User: What chemical problem does this site on a calcium-binding protein from Microcystis aeruginosa pose for a nanobody?

Target: MLASSPKSSCFDCNDTLLGGNGDDTLIGGTGNDSLTGGSGRDFFRYNSRTEGIDTIADFNVLDDTILVSRSGFSGGLTVGTLLNTQFTTGTSATTSAHRFIYNASNGQLLYDIDGTGTTAASQIATLSPTLAVTASNFVVF

Starting nanobody: DVQLQASGGGSVQAGGSLRLSCVASQNLDIFDIIGWYRQVPGSQRERVALIVEDTPAYAGSVEGRFTISRDNAKNSIYLQMNNLKPEDSAVYYCRATDDRSYWGQGTQVTVSS

The predicted pose of the binder on its target:
């Protein structure tokens, strides 16, 4: 068994996970978790869109990467670096291709399985406001 | 403790190709995420390419030119770099990640115009 502390597995709890220094992978699981990657080049991994709403207290757009499971998120994501057409800033999707929406005013990160379709977007995380998040911060696997 | 040994760097003219190699001291299949990063002196180390569970992903600046791969039988991670540009000049570091990350020592790539 690996003695890895950054991969907490309390899937029904609202947890606080601290990565500290070093390059870590944080998985909050279900529940509304508080994730702090700390310094380093951290991965924030989401295996499904139904894992609750995590707060990522210190997401760094230069260093950190959000990893999302294509099968866990559905919606026609293409594996690899998130397509620019599937990401936007604002309060909601404005095209049928948008999937991830970052609201710079309040830090909310939303997922919309069909963009401007009939299914409403749902929040998957809260980041800091005013970040320069782009599609390049996401990797679909 | 896992050790990664990077090699394959060198000098090449713009438009040329290089293949970087990174050999792990342990079985690579225990790592969920592997990748290559690069660093120019005075800058932060930046992501170039990842494989997340078998899915490659690339920085926009290298997409279409670079290919990351792994060979678990040889405990090796590769970066094939085609159509190199002067802005690709950097020290390249391999990375392997389970819960923690392990880094290679780096290999210098220099692309002259």
């Amino acid at each position: 068994m690996l003695a890895s502390s950054p991969k907490s597995s309390c899937f029904d709890c609202n947890d606080t996970l601290l990565g500290g220094n070093g390059d870590d992978t944080l998985i909050g699981g279900t529940g509304n978790d508080s994730l702090t990657g700390g310094s380093g080049r951290d991965f924030f991994r989401y295996n499904s869109r139904t894992e609750g709403i995590d707060t990522i207290a210190d997401f760094n757009v230069l260093d950190d990467t959000i990893l999302v499971s294509r099968s866990g998120f559905s919606g026609g994501l293409t594996v690899g670096t998130l397509l620019n057409t599937q990401f936007t800033t604002g309060t909601s999707a404005t095209t049928s291709a948008h999937r991830f929406i970052y609201n710079a005013s309040n830090g909310q990160l939303l997922y919309d399985i069909d963009g401007t379709g009939t299914t409403a977007a749902s929040q998957i995380a809260t980041l800091s406001p005013t970040l320069a998040v782009t599609a390049s911060n996401f990797v679909v696997f | 403790d896992v050790q990664l040994q990077a090699s394959g760097g060198g000098s090449v003219q713009a438009g040329g190709s290089l293949r970087l190699s990174c050999v792990a001291s342990q079985n690579l299949d225990i790592f969920d995420i592997i990748g290559w990063y690069r660093q120019v002196p005075g800058s932060q180390r930046e992501r170039v390419a990842l494989i997340v569970e078998d899915t490659p992903a690339y920085a926009g600046s290298v997409e279409g030119r670079f290919t990351i791969s792994r060979d678990n039988a040889k405990n090796s991670i590769y970066l094939q770099m085609n159509n190199l540009k002067p802005e690709d000049s950097a020290v390249y570091y391999c990375r392997a990640t389970d819960d923690r990350s392990y880094w290679g020592q780096g290999t210098q790539v220099t692309v002259s115009s």

Model: The site mixes exposed hydrophobic side chains with charged ones, so a binder must cover the former without stranding the latter. All structures here are computed, and each mutation's effect is inferred from a prediction of the interface, not measured. Numbering is sequential along each chain, not an antibody scheme.

User: What does Thr55Lys+Arg95Phe do to the nanobody?

Model: It makes a far poorer predicted binder, with no reliable placement on the target. Originally, Thr55 in CDR2 rests on target Val79 and Phe141, while Arg95 in CDR3 lies against target Phe43 and hydrogen-bonds to the target's Arg41 backbone. Lysine brings charge to a greasy patch and phenylalanine cannot make that bond; either could be responsible.

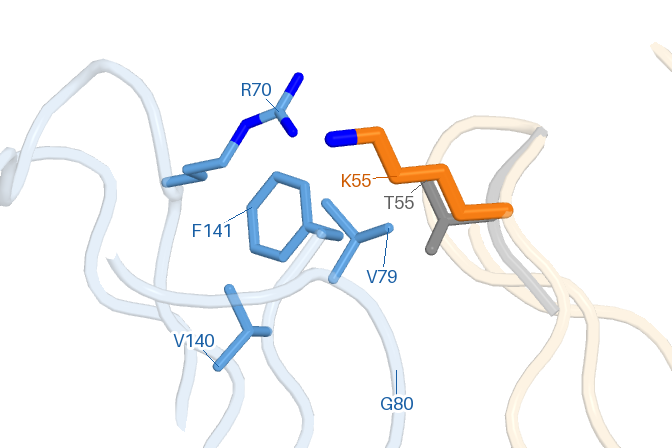
Thr55Lys overlaid on the earlier pose near target Val79 and Phe141, with the old side chain gray, the new orange and target residues blue. Throughout, dashed lines are the polar contacts of just the one model drawn; the discussion ignores those that don't recur across predictions.

User: And Arg95Lys+Asp98Glu?

Model: The calculation disfavors it. Lys95 forms a salt bridge with target Asp23 but gives up arginine's contacts with target Arg41 and Phe43. Position 98 only grazes the target either way. Positive charge alone seems not to replace arginine's flat, hydrogen-bonding tip.

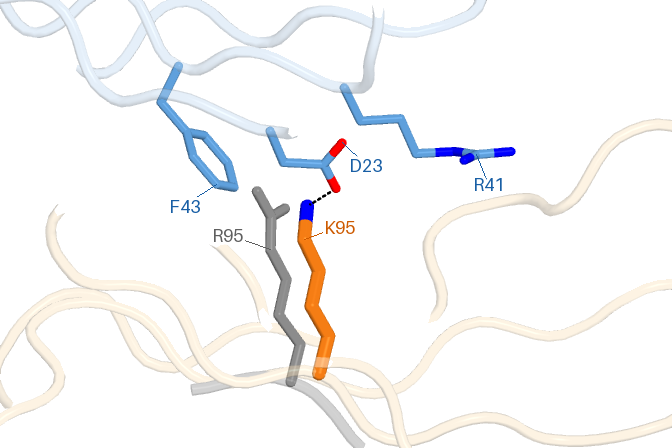
Arg95Lys with target Asp23, Arg41 and Phe43.

User: What about Asp54Thr+Thr55Ser?

Model: This is a better predicted binder and becomes the working design. Position 54 has no lasting target contact before or after, and Ser55 covers target Val79 and Phe141 as threonine does, so these contacts leave the gain unexplained.

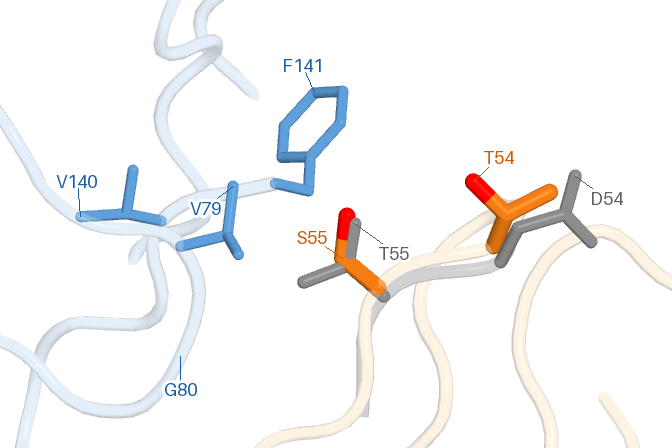
Asp54Thr+Thr55Ser near target Val79 and Phe141.

User: How does Glu53Asp+Asp99Leu compare with that?

Model: The prediction is essentially unchanged. The shorter Asp53 keeps the salt bridge to target Arg45 but leaves target Phe141. Binder Asp32, which starts out paired with target Lys7 and bridges to target Arg45 in the working design, loses that bridge. In CDR3, Leu99 and Asp98 gain backbone hydrogen bonds with target Thr25, so gains and losses may cancel.

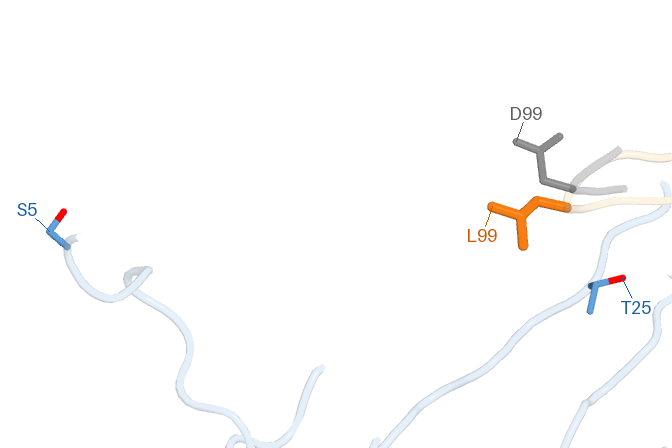
Asp99Leu with target Ser5 and Thr25.

User: And Ile34Val+Ser55Thr?

Model: It comes out about level, so the working design stays. Neither residue at 34 holds a target contact, and Thr55 touches the same target pair as serine. Binder Asp98 again bonds to target Thr25, without evident benefit.

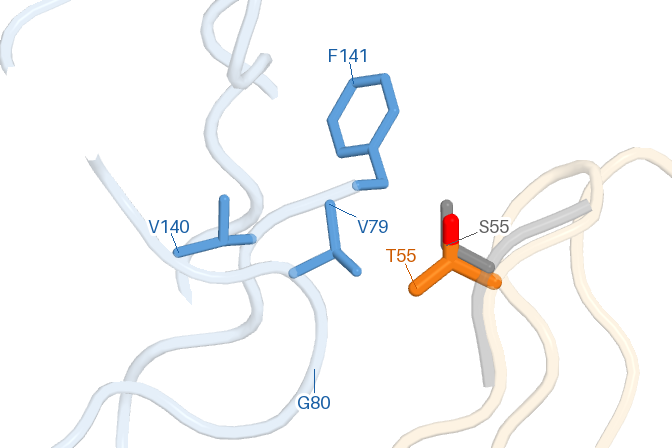
Ser55Thr near target Val79 and Phe141.

User: What happens with Thr97Ala+Asp99Leu?

Model: The calculation favors it, and both mutations join the working design. Ala97 mostly withdraws from target Phe43. Where Asp99 only brushes the target, Leu99 pairs backbone to backbone with target Thr25, to which Asp98 also bonds. A smaller residue at 97 and less charge near target Asp24 may let CDR3 settle against this strand, though neither mutation is tested alone.

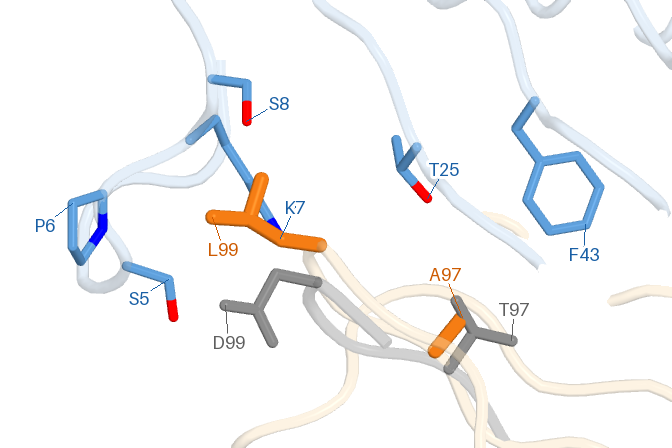
Thr97Ala+Asp99Leu with target Lys7, Thr25 and Phe43.

User: Ser55Asn+Arg100Tyr?

Model: That gives a poorer predicted binder. Asn55 still meets target Val79 and Phe141, and position 100 stays peripheral. The contacts offer no clear cause, although removing a positive charge near target Asp23 might matter.

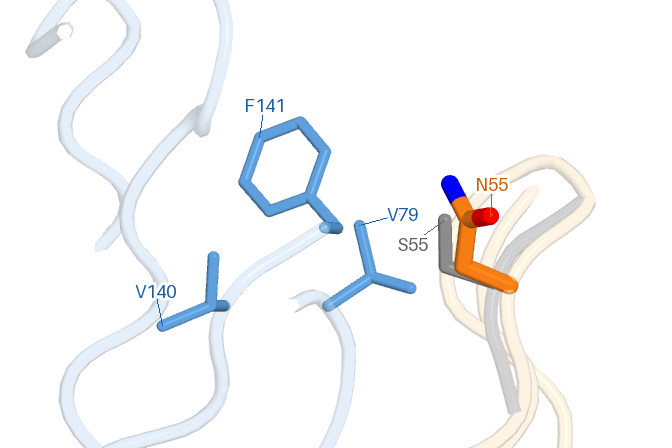
Ser55Asn near target Val79 and Phe141.

User: What about Asp98Leu+Leu99Arg?

Model: The calculation is indifferent, and neither mutation is kept. Both positions retain their hydrogen bonds with target Thr25 despite very different side chains, as expected of contacts made through the backbone.

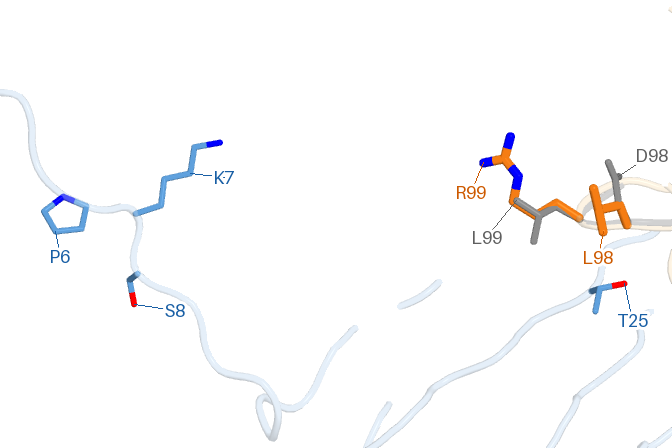
Asp98Leu+Leu99Arg with target Lys7 and Thr25.

User: And Glu53Asp+Ser101Val?

Model: It is strongly disfavored, and no dependable pose emerges. In the working design, Ser101 hydrogen-bonds to the target's Asp23 backbone through both its main chain and its hydroxyl. Valine lacks the hydroxyl and adds bulk. Glu53Asp appears earlier in a neutral design, so suspicion leans toward valine, without proof.

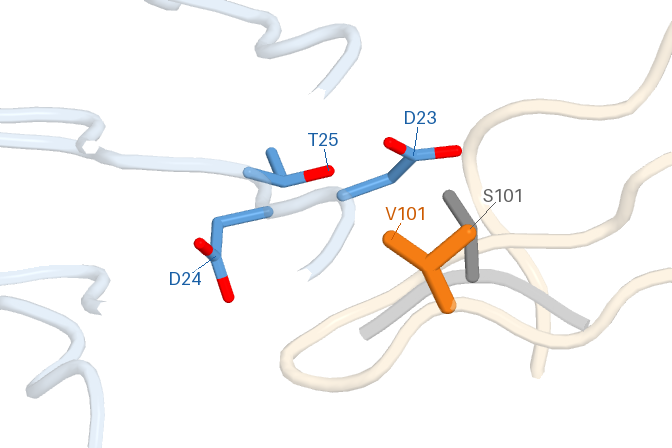
Ser101Val with target Asp23, Asp24 and Thr25.

User: How does Asp32Tyr+Leu50Met fare?

Model: Predicted binding is much poorer. Tyr32 in CDR1 loses the salt bridge to target Arg45 and finds no steady replacement. Met50 keeps leucine's contact with target Phe43 and reaches target Val139, but binder Tyr37 comes off target Arg41. The extra hydrophobic contact apparently cannot offset these losses.

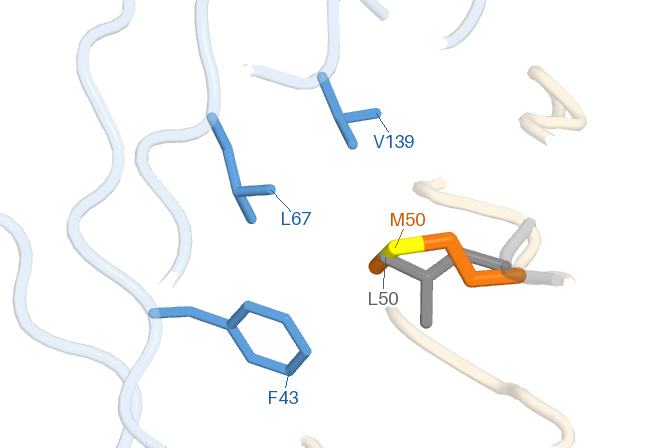
Leu50Met with target Phe43, Leu67 and Val139.

User: Glu53Leu+Ser55Gly?

Model: This is a far poorer predicted binder, with no trustworthy pose. Leucine cannot form Glu53's salt bridge to target Arg45, while glycine removes the side chain lying on target Val79 and Phe141 and may loosen CDR2.

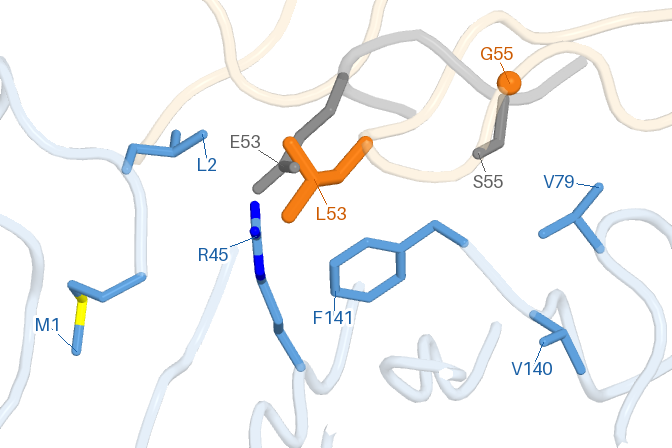
Glu53Leu+Ser55Gly overlaid on the earlier pose near target Arg45, Val79 and Phe141.

User: And Glu53Leu+Ser55Asp?

Model: The calculation heavily disfavors it too. Leu53 keeps contact with target Phe141 but loses the salt bridge, and Asp55 puts a charge against target Val79 and Phe141. Both Leu53 designs suggest that the acid matters, though each also changes position 55.

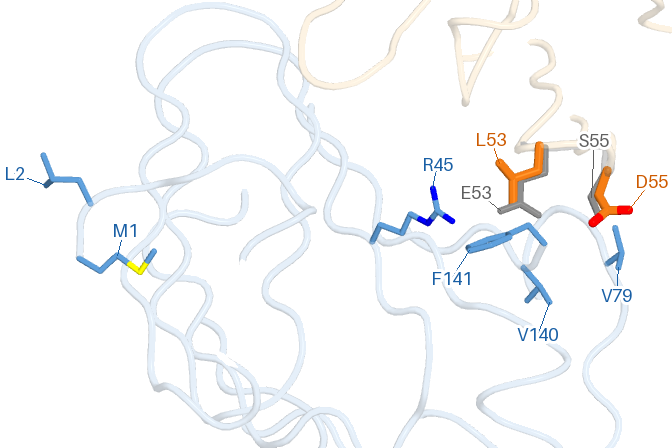
Glu53Leu+Ser55Asp with target Arg45, Val79 and Phe141.

User: What does Asp32Glu+Val52Ser do?

Model: It yields a much poorer predicted binder whose placement is uncertain. Val52 in CDR2 normally sits on target Leu67 and Phe141, a hydrophobic spot ill suited to serine. Glu32 keeps its charge, but its extra length might upset the pairing with target Arg45.

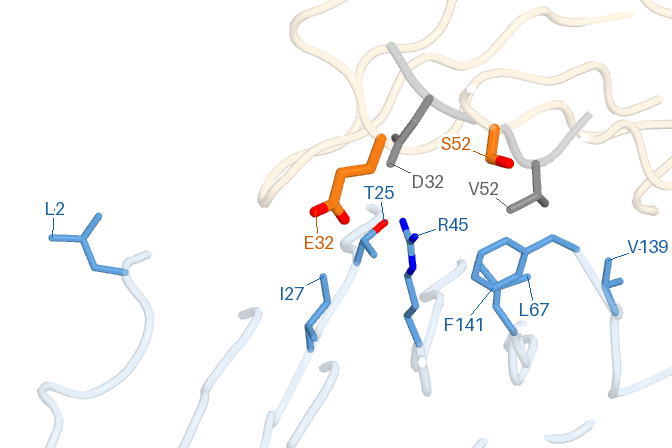
Asp32Glu+Val52Ser with target Arg45, Leu67 and Phe141.

User: What about Glu53Tyr+Arg95Asp?

Model: It is sharply disfavored. Tyr53 hydrogen-bonds to target Arg45 and lies against it and target Phe141, but that arginine loses its salt bridges from binder positions 32 and 53. Asp95 pairs with target Arg41 yet leaves target Phe43, and the nanobody's own Arg45 loses its backbone hydrogen bond with target Arg41. The new contacts seem poor substitutes.

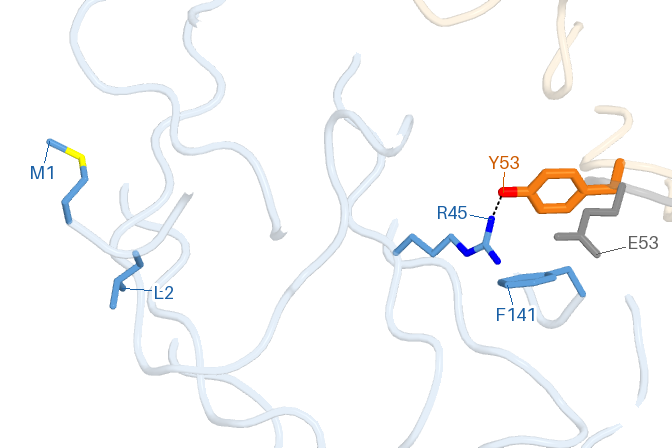
Glu53Tyr with target Arg45 and Phe141.

User: And Asp32Asn+Ala57Leu?

Model: The result is a far poorer predicted binder, lacking a credible pose. Asn32 has no charge to offer target Arg45. Ala57 in CDR2 fits against target Gly80 and Val139, where leucine may be too large.

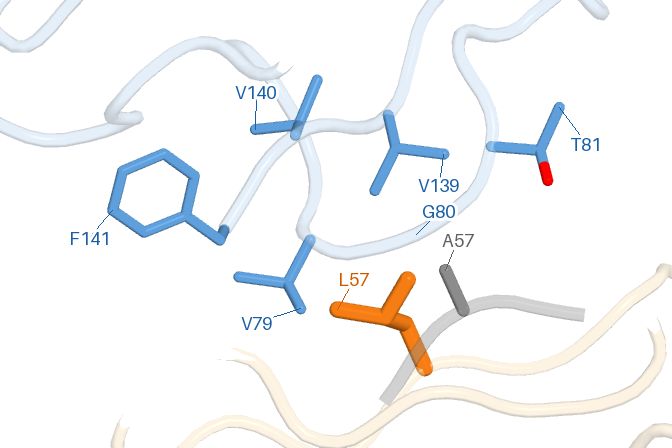
Ala57Leu near target Gly80, Thr81 and Val139.

User: How about Arg95Thr+Arg100Lys?

Model: The calculation disfavors it. The short Thr95 leaves target Phe43 and only skims target Arg41, which also loses its bond with binder Arg45. Lys100 reaches target Leu2, and binder Arg47 and Ser101 gain hydrogen bonds to target Thr81 and Arg41 respectively, apparently without compensating.

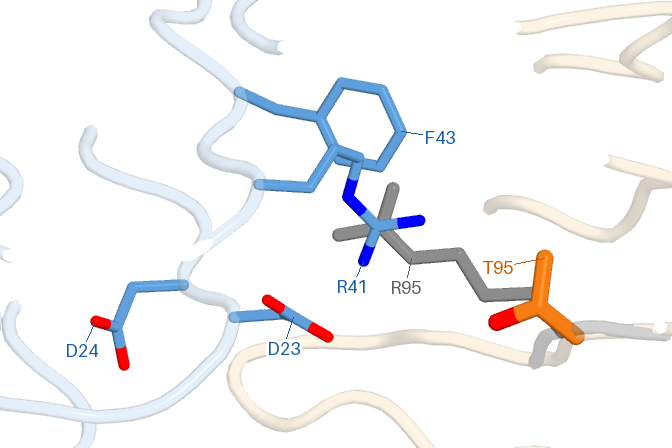
Arg95Thr with target Asp23, Arg41 and Phe43.

User: Which design is best overall?

Model: The one carrying Asp54Thr+Thr55Ser+Thr97Ala+Asp99Leu. It is a far better predicted binder than the start, though its modelled interface is only moderately confident.

Final nanobody: DVQLQASGGGSVQAGGSLRLSCVASQNLDIFDIIGWYRQVPGSQRERVALIVETSPAYAGSVEGRFTISRDNAKNSIYLQMNNLKPEDSAVYYCRAADLRSYWGQGTQVTVSS

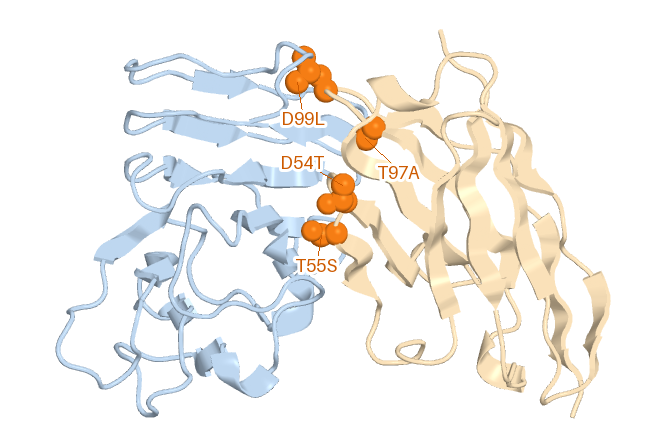
The whole final complex, target pale blue and binder pale orange, with side chains that differ from the start as orange spheres.

User: So what does this target want from a binder?

Model: The predictions favor covering the target's Phe43, Leu67, Val79, Val139 and Phe141 with hydrophobic Ile33, Leu50 and Val52, small Ala57, and serine or threonine at 55. They favor acids at binder 32 and 53 facing target Arg45, and binder Arg95 spanning target Phe43 and the Arg41 backbone. Framework Tyr37 and Trp103, never varied, also lie against target Arg41.

In CDR3, they favor Ala97 together with Leu99, backbone bonding to target Thr25, and serine at 101 against target Asp23. Side chains at 98 and 99 appear flexible in identity.

Because mutations come in pairs, individual blame is tentative. Still, the predictions advise against replacing binder Arg95, removing either acid, adding bulk at 57 or 101, or putting charge at 55 or a polar residue at 52.